# Mutating a helical minibinder against holo-[acyl-carrier-protein] synthase

The target was a gammaproteobacterial holo-[acyl-carrier-protein] synthase, the enzyme that attaches phosphopantetheine to acyl carrier protein. The site lay across its β-strands, facing helices 2 and 3 of a 68-residue minibinder. All structures were models, and all outcomes were predicted by scoring them, not measured.

Target sequence: MIIGVGTDIVRVARIKKIVEKSETKFIDRILTPKERDKISGLDKTKALSKIYASKEALSKALGTGISGGVSFLDFEIFNDQFGAPKVILSGVAKRIFDEKAAKYVHLSISDEKDYAVAFAVIGR

Starting binder: NEEDEAIRAMAMAVVDTDLSEEEKVARILQILRGPMKRALKKGDIKRVRELAELFVDFMEENFGEDSQ

Computed backbone of the complex, before any changes:
Amino acid sequence: MIIGVGTDIVRVARIKKIVEKSETKFIDRILTPKERDKISGLDKTKALSKIYASKEALSKALGTGISGGVSFLDFEIFNDQFGAPKVILSGVAKRIFDEKAAKYVHLSISDEKDYAVAFAVIGR
Amino acid sequence: NEEDEAIRAMAMAVVDTDLSEEEKVARILQILRGPMKRALKKGDIKRVRELAELFVDFMEENFGEDSQ
Repeated sequence: MIIGVGTDIVRVARIKKIVEKSETKFIDRILTPKERDKISGLDKTKALSKIYASKEALSKALGTGISGGVSFLDFEIFNDQFGAPKVILSGVAKRIFDEKAAKYVHLSISDEKDYAVAFAVIGR
Repeated sequence: NEEDEAIRAMAMAVVDTDLSEEEKVARILQILRGPMKRALKKGDIKRVRELAELFVDFMEENFGEDSQ
């Protein structure tokens, strides 16, 4: 049984403006330390767009959005050896995931020049 | 439209398998990758939103609590 499905569509230009205005604050709020290390050699705006969309989609799939103690830092996104996105949950998000008896998370990310899109499914 | 019908048909074929729910979900996500990438390349935000809605609706209809 699926507990939740979430999607999010992010305009890259919006992320670019936020980064230009408040890069350090944005990164500190959105990315775990491991994720910060991972993007250090990349186009930060595109990487942040994908991760932002992913964490919004994940929080929606959880049923909370980024609210009620659930933060962006409760989700850590990495890629496996085949490049597929994977997620580690922690903190309040992990507690809610466990309370709902969830067993799996699937994340799919697509992006181009102007937009990033994420799909998230949480199920039991 | 014809693309939506094709996506739904491929996704329903996955639903009708003996795969676990988790594997069915993963395969349905793969079905959407091509259509979504094409819409994104065109900058067709309306189509991007339509595909996202199609996915959410399909998943809730076939795997949601009331899908029985």

Mutations always refer to the binder, and the partners they touched to the target.

## 1. Val48Ile and Ala52Met

On helix 3, Val48 touched target Ile9, while Ala52 met Thr7 and Phe119. The modelled interaction got stronger, making this the running best. Ile48 added Tyr115, and Met52 extended its reach to Asp8, Ile9 and Val117. The larger side chains probably filled space over the sheet, though their contributions were not separated.

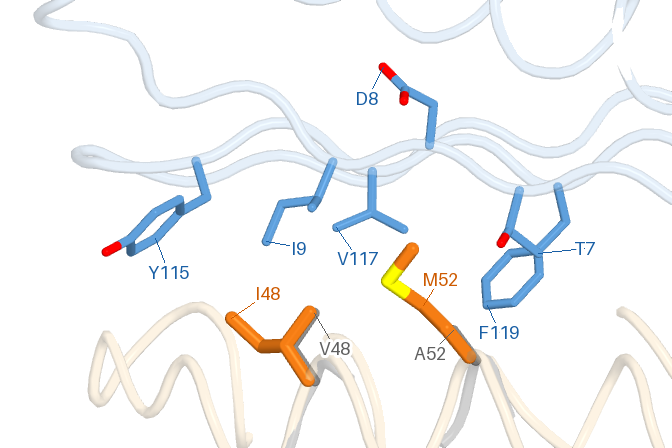
Val48Ile and Ala52Met (old side chains gray, new orange) with target Thr7, Asp8, Ile9, Tyr115, Val117 and Phe119 (blue). In every panel, a dashed line is a polar contact in that particular model; the description keeps to bonds found in a majority of the models.

## 2. Ile48Trp and Phe55Trp

Ile48 lay against target Ile9 and Tyr115, and Phe55, further along helix 3, against Val5, Phe119 and Val121. The pair scored far below the running best. Trp48 traded Tyr115 for Val117 and Phe119, and Trp55 added Thr7, but binder Leu29, Met36 and Leu40 each lost contact with a former partner. The bulky rings may have displaced helix 2.

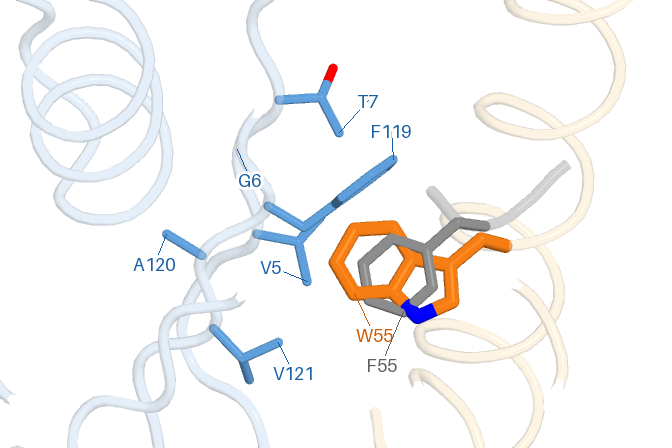
Phe55Trp with target Val5, Thr7, Phe119 and Val121.

## 3. Met36Leu and Met59Arg

Met36 on helix 2 touched target Val117 and Phe119; Met59 on helix 3 touched Ile2. Predicted affinity decreased sharply. Leu36 kept the same partners, while Arg59 met Ile2 and Val5 and hydrogen-bonded to the Ile2 backbone. Placing a charge among nonpolar residues may have cost more than that bond returned.

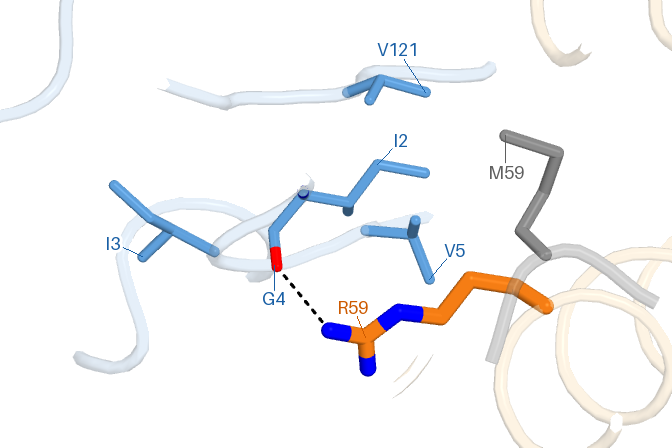
Met59Arg with target Ile2, Val5 and Val121.

## 4. Leu32Met and Leu40Val

On helix 2, Leu32 grazed target Phe119, and Leu40 rested on Ser110, Asp111, Glu112 and Tyr115. The score hardly moved, so neither mutation was kept. Met32 engaged Phe119, Val40 exchanged Ser110 for Val117, and binder Lys37 lost its salt bridge to target Glu112. Gains and losses possibly cancelled.

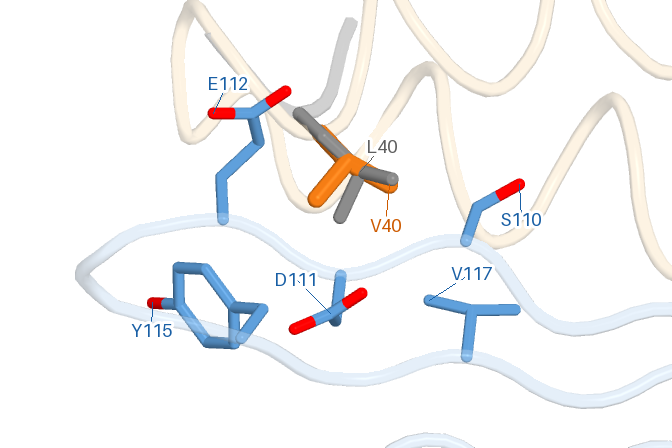
Leu40Val with target Ser110, Asp111, Glu112, Tyr115 and Val117.

## 5. Glu22Asp and Val56Thr

Glu22 on helix 2 touched target Tyr104 and His106, with a backbone hydrogen bond to the latter; Val56 on helix 3 only brushed Val5 and Thr7. The variant was superior by the score and became the running best. Asp22 swapped packing against His106 for an additional hydrogen bond, Thr56 settled onto Val5, and binder Glu21 and Val25 gained packing against Tyr104. A closer fit at either position could explain the gain.

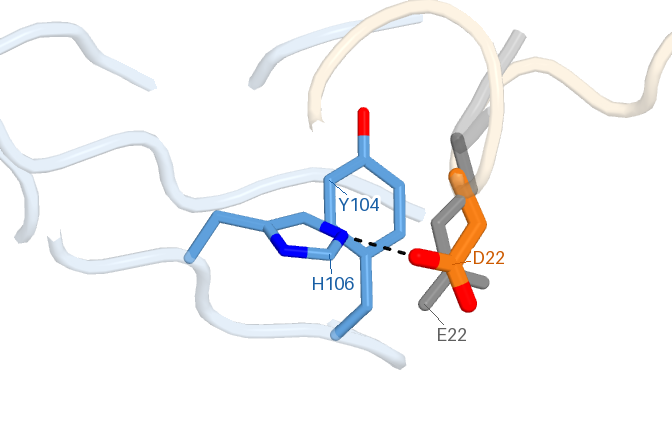
Glu22Asp with target Tyr104 and His106.

## 6. Ile45Met and Arg49Leu

Early in helix 3, Ile45 contacted target Ile9 and Tyr115, while Arg49 scarcely reached Ile9. Predicted affinity was essentially unchanged, and the running best stood. Met45 kept the same partners and Leu49 had no persistent one, suggesting a tolerant edge of the interface.

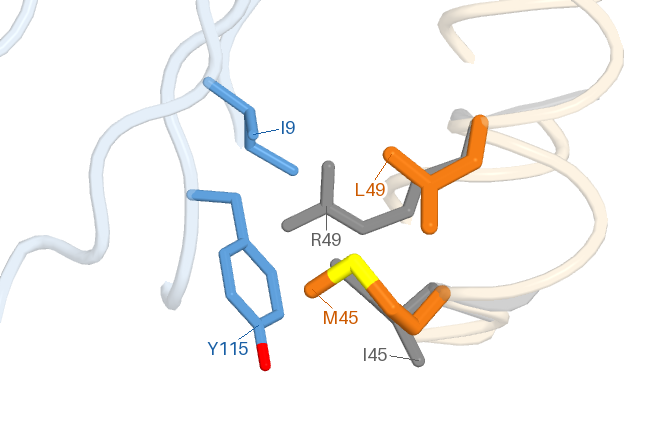
Ile45Met and Arg49Leu with target Ile9 and Tyr115.

## 7. Arg8Leu and Met36Val

Arg8 on helix 1 had no lasting target contact; Met36 covered target Val117 and Phe119. Predicted affinity increased, and both mutations were carried forward. Leu8 stayed outside the interface and Val36 retained only Phe119, but binder Leu40 and Ile48 took up Val117, and binder Arg33 hydrogen-bonded to Ser108. The smaller valine may have let its neighbours seat better, although an indirect effect of Leu8 remained possible.

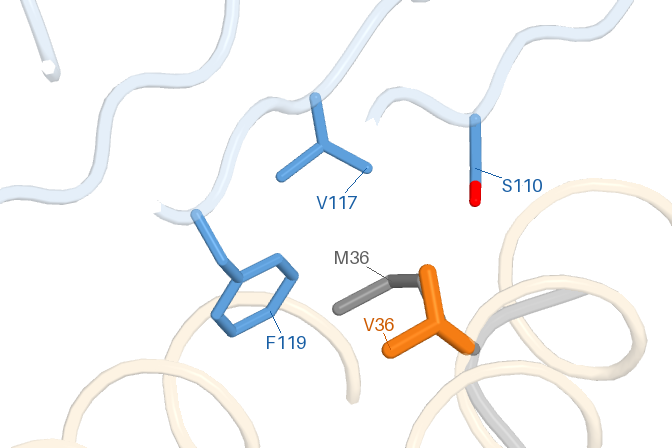
Met36Val with target Ser110, Val117 and Phe119.

## 8. Ala11Met and Ile45Val

Ala11 on helix 1 lay outside the interface, and Ile45 touched target Ile9 and Tyr115. This variant scored about level with the running best and was set aside. Met11 found no stable partner, and Val45 lost Ile9, perhaps offset by binder Met59 reaching Ile2 and Val121.

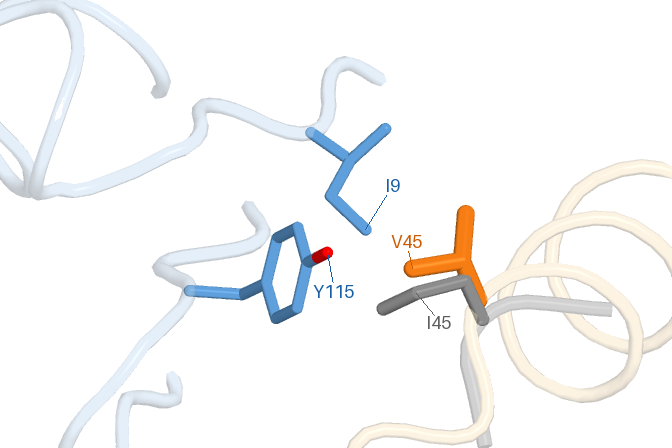
Ile45Val with target Ile9 and Tyr115.

## 9. Met52Tyr and Phe63Tyr

Met52 spanned target Thr7, Asp8, Ile9, Val117 and Phe119. Phe63, late in helix 3, held Ile2 through packing and a hydrogen bond between backbones. The modelled interaction got weaker. Tyr63 preserved those contacts, but Tyr52 shifted toward Val5 and Gly6, bonding to the Val5 backbone and leaving Asp8, Ile9 and Val117. A rigid ring probably followed this surface less well than flexible methionine.

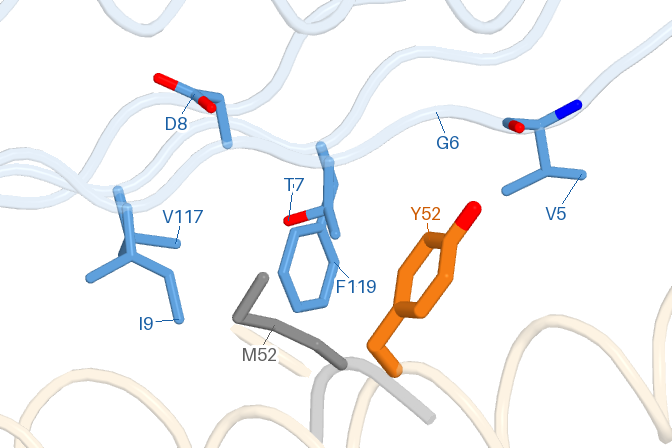
Met52Tyr with target Val5 through Ile9, Val117 and Phe119.

## 10. Phe55Ile and Glu60Ile

On helix 3, Phe55 nestled among target Val5, Phe119 and Val121, while Glu60 skimmed Ile2. The result was inferior by the score. Ile55 retained only Phe119, and Ile60 made just glancing contact with Ile2 and Val5. Reduced coverage of the hydrophobic patch was a likely cause.

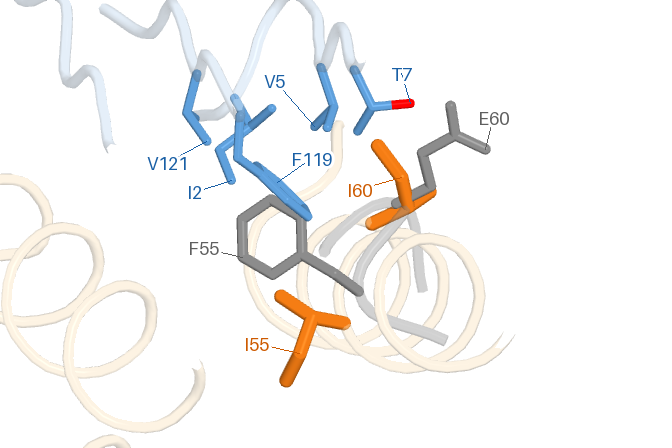
Phe55Ile and Glu60Ile with target Ile2, Val5, Phe119 and Val121.

## 11. Phe55Tyr and Glu65Asn

Phe55 again started against target Val5, Phe119 and Val121, and Glu65 in the terminal loop touched Met1. Predicted affinity decreased. Asn65 kept Met1, whereas Tyr55 traded Val121 for Thr7 and hydrogen-bonded to the Ala120 backbone. That bond may not have repaid burying a hydroxyl in a nonpolar patch.

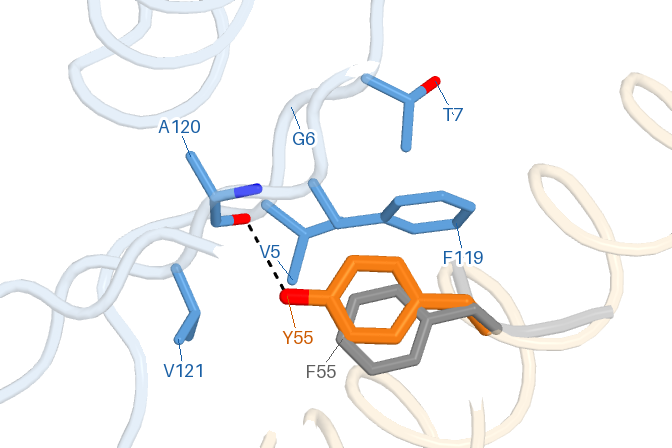
Phe55Tyr with target Val5, Thr7, Phe119, Ala120 and Val121.

## 12. Glu21Asp and Ile45Val

Glu21 on helix 2 touched target Met1 and Tyr104, hydrogen-bonding to the Met1 backbone and to Tyr104; Ile45 met Ile9 and Tyr115. The modelled interaction held steady, leaving the running best in place. Asp21 kept only the Met1 bond and Val45 only Tyr115, so the lost contacts seemed to contribute little.

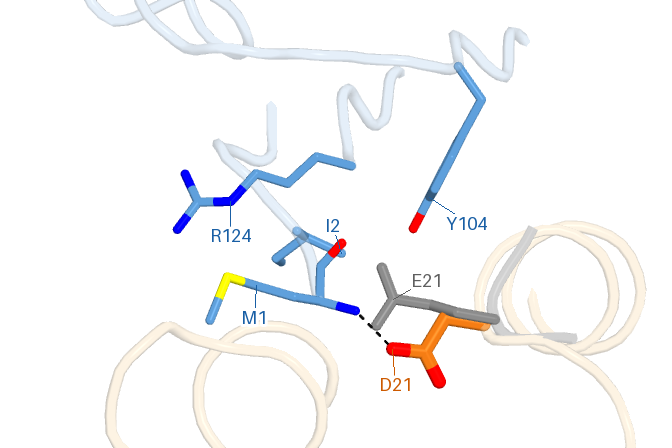
Glu21Asp with target Met1, Ile2, Tyr104 and Arg124.

## 13. Asp22Ser and Phe63Leu

Asp22 leaned on target Tyr104 and hydrogen-bonded to His106, while Phe63 held Ile2. There was no appreciable change in score, and the pair was not adopted. Ser22 and Leu63 reproduced those interactions, suggesting that neither the charge nor the aromatic ring was required.

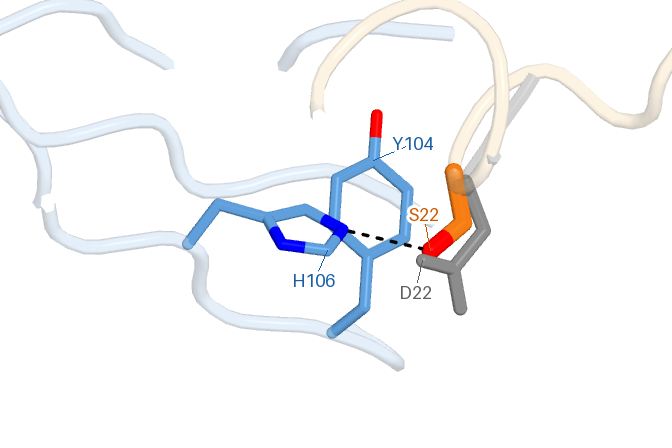
Asp22Ser with target Tyr104 and His106.

## 14. Leu29Phe and Ile48Trp

Leu29 on helix 2 contacted target His106, Ser108 and Phe119; Ile48 contacted Ile9 and Val117. The design scored below the running best. Phe29 added Leu107, Ala120 and Val121, and Trp48 added Thr7 and Asp8. However, binder Arg33, Val36 and Leu40 lost Ser108, Phe119 and Tyr115, respectively. As in step 2, large rings apparently gained contacts at their neighbours' expense.

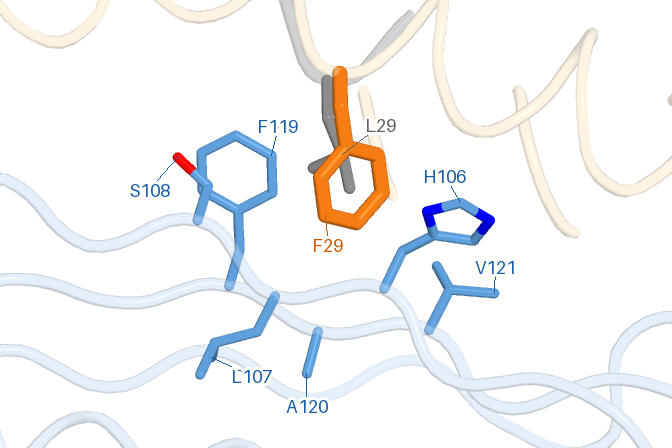
Leu29Phe with target His106 through Ser108 and Phe119 through Val121.

## 15. Leu40Thr and Met59Phe

Leu40 covered target Ser110, Asp111, Glu112, Tyr115 and Val117, and Met59 touched Val5. Together the mutations weakened the modelled interaction. Phe59 added Val121, but Thr40 lost Ser110 and Asp111, and binder Lys37 lost its bond to the Asp111 backbone. Threonine was perhaps too small and polar to secure this end of helix 2.

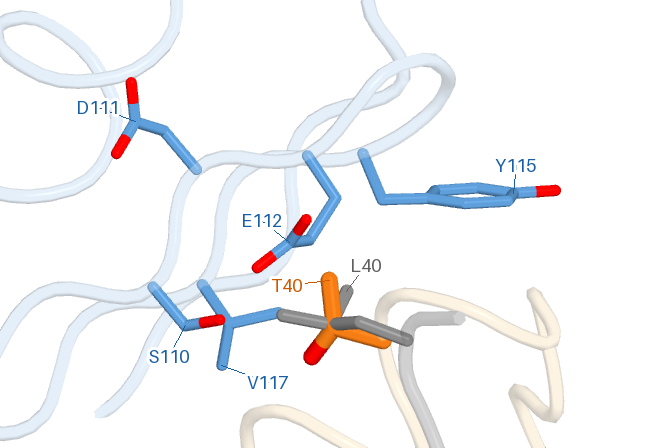
Leu40Thr with target Ser110, Asp111, Glu112, Tyr115 and Val117.

## 16. Glu21Asp and Gln68Met

Glu21 bridged target Met1 and Tyr104, and the terminal Gln68 touched Met1. Predicted affinity stayed about the same, and the running best was retained. Met68 still met Met1, while Asp21 again kept only its bond to that residue's backbone, further suggesting that position 21 did not need Tyr104.

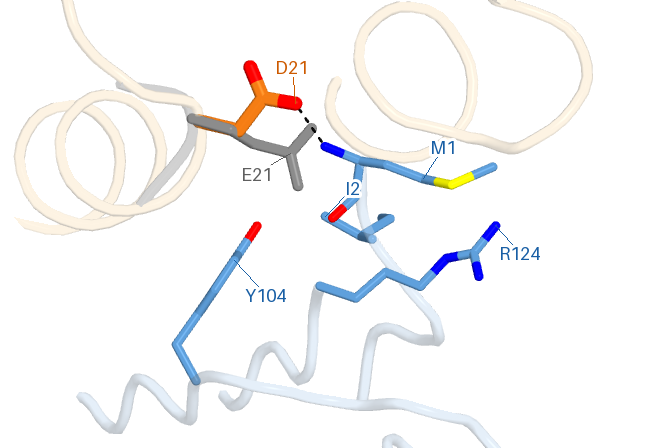
Glu21Asp with target Met1, Ile2, Tyr104 and Arg124.

## 17. Arg33Leu and Met59His

Arg33 on helix 2 hydrogen-bonded to target Ser108 and the Ile109 backbone; Met59 rested on Val5. By the score, this variant was far inferior. Leu33 only grazed Ser108 and Ser110, and His59 sat loosely near Ile2, Val5 and Val121. Both the lost bonds and a polar ring in nonpolar surroundings could have contributed.

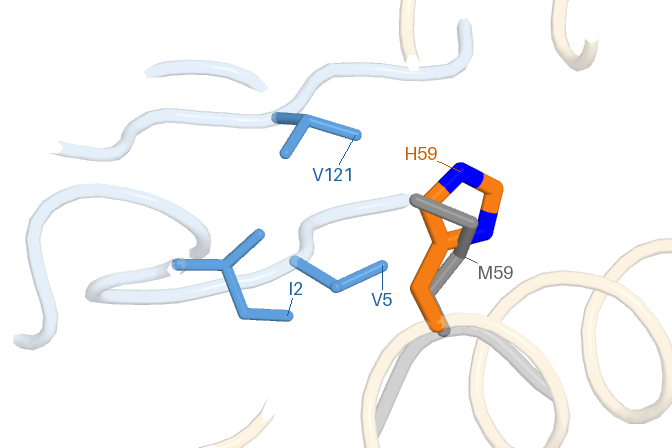
Met59His with target Ile2, Val5 and Val121.

## 18. Leu29Ile and Glu60Lys

Leu29 lay across target His106, Ser108 and Phe119, while Glu60 brushed Ile2. The pair scored on a par with the running best and was not kept. Ile29 added Leu107, and Lys60 remained peripheral. Binder Arg33 lost its Ser108 bond, as it had in steps 9, 10, 11, 14 and 15, so that loss alone probably did not explain those declines.

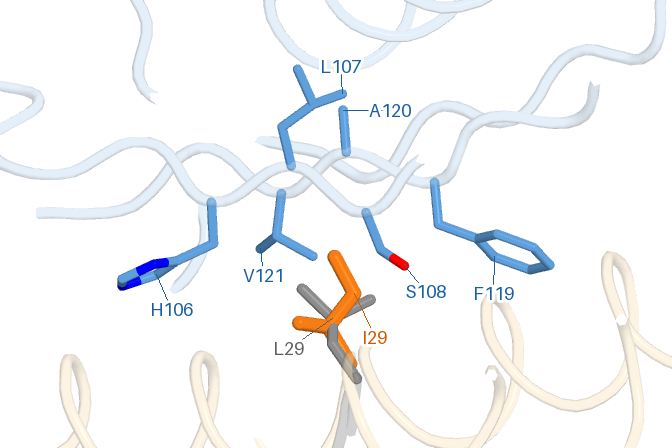
Leu29Ile with target His106, Leu107, Ser108 and Phe119.

## The resulting design and the target's preferences

The best design came from step 7 and carried Arg8Leu, Glu22Asp, Met36Val, Val48Ile, Ala52Met and Val56Thr. It scored far above the start, and its interface was predicted with confidence.

Final binder: NEEDEAILAMAMAVVDTDLSEDEKVARILQILRGPVKRALKKGDIKRIRELMELFTDFMEENFGEDSQ

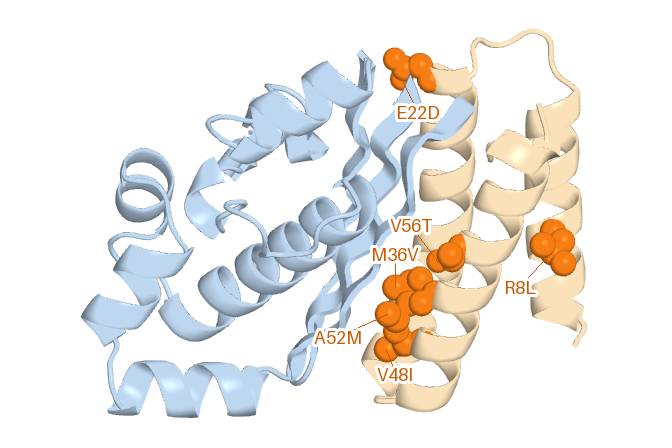
The final complex, with the target pale blue, the binder pale orange and side chains that differ from the start as orange spheres.

Because mutations came in pairs, preferences at single positions remained inferences. The predictions favored a fitted hydrophobic core: binder Ile48 and Met52 over target Ile9 and Val117, binder Phe55 over target Val5, Phe119 and Val121, and aliphatic side chains at binder positions 29, 36 and 40. Around it, they favored a short hydrogen-bonding residue at 22 for target His106 and arginine at 33 for target Ser108 and Ile109, with binder Lys37 retained beside target Glu112.

Binder positions 21, 45, 49 and 68 tolerated the substitutions tried. The predictions disfavored designs with larger aromatics at 29, 48, 52 or 55, isoleucine at 55, threonine at 40, or a charged or polar residue at 59, even when these made new contacts.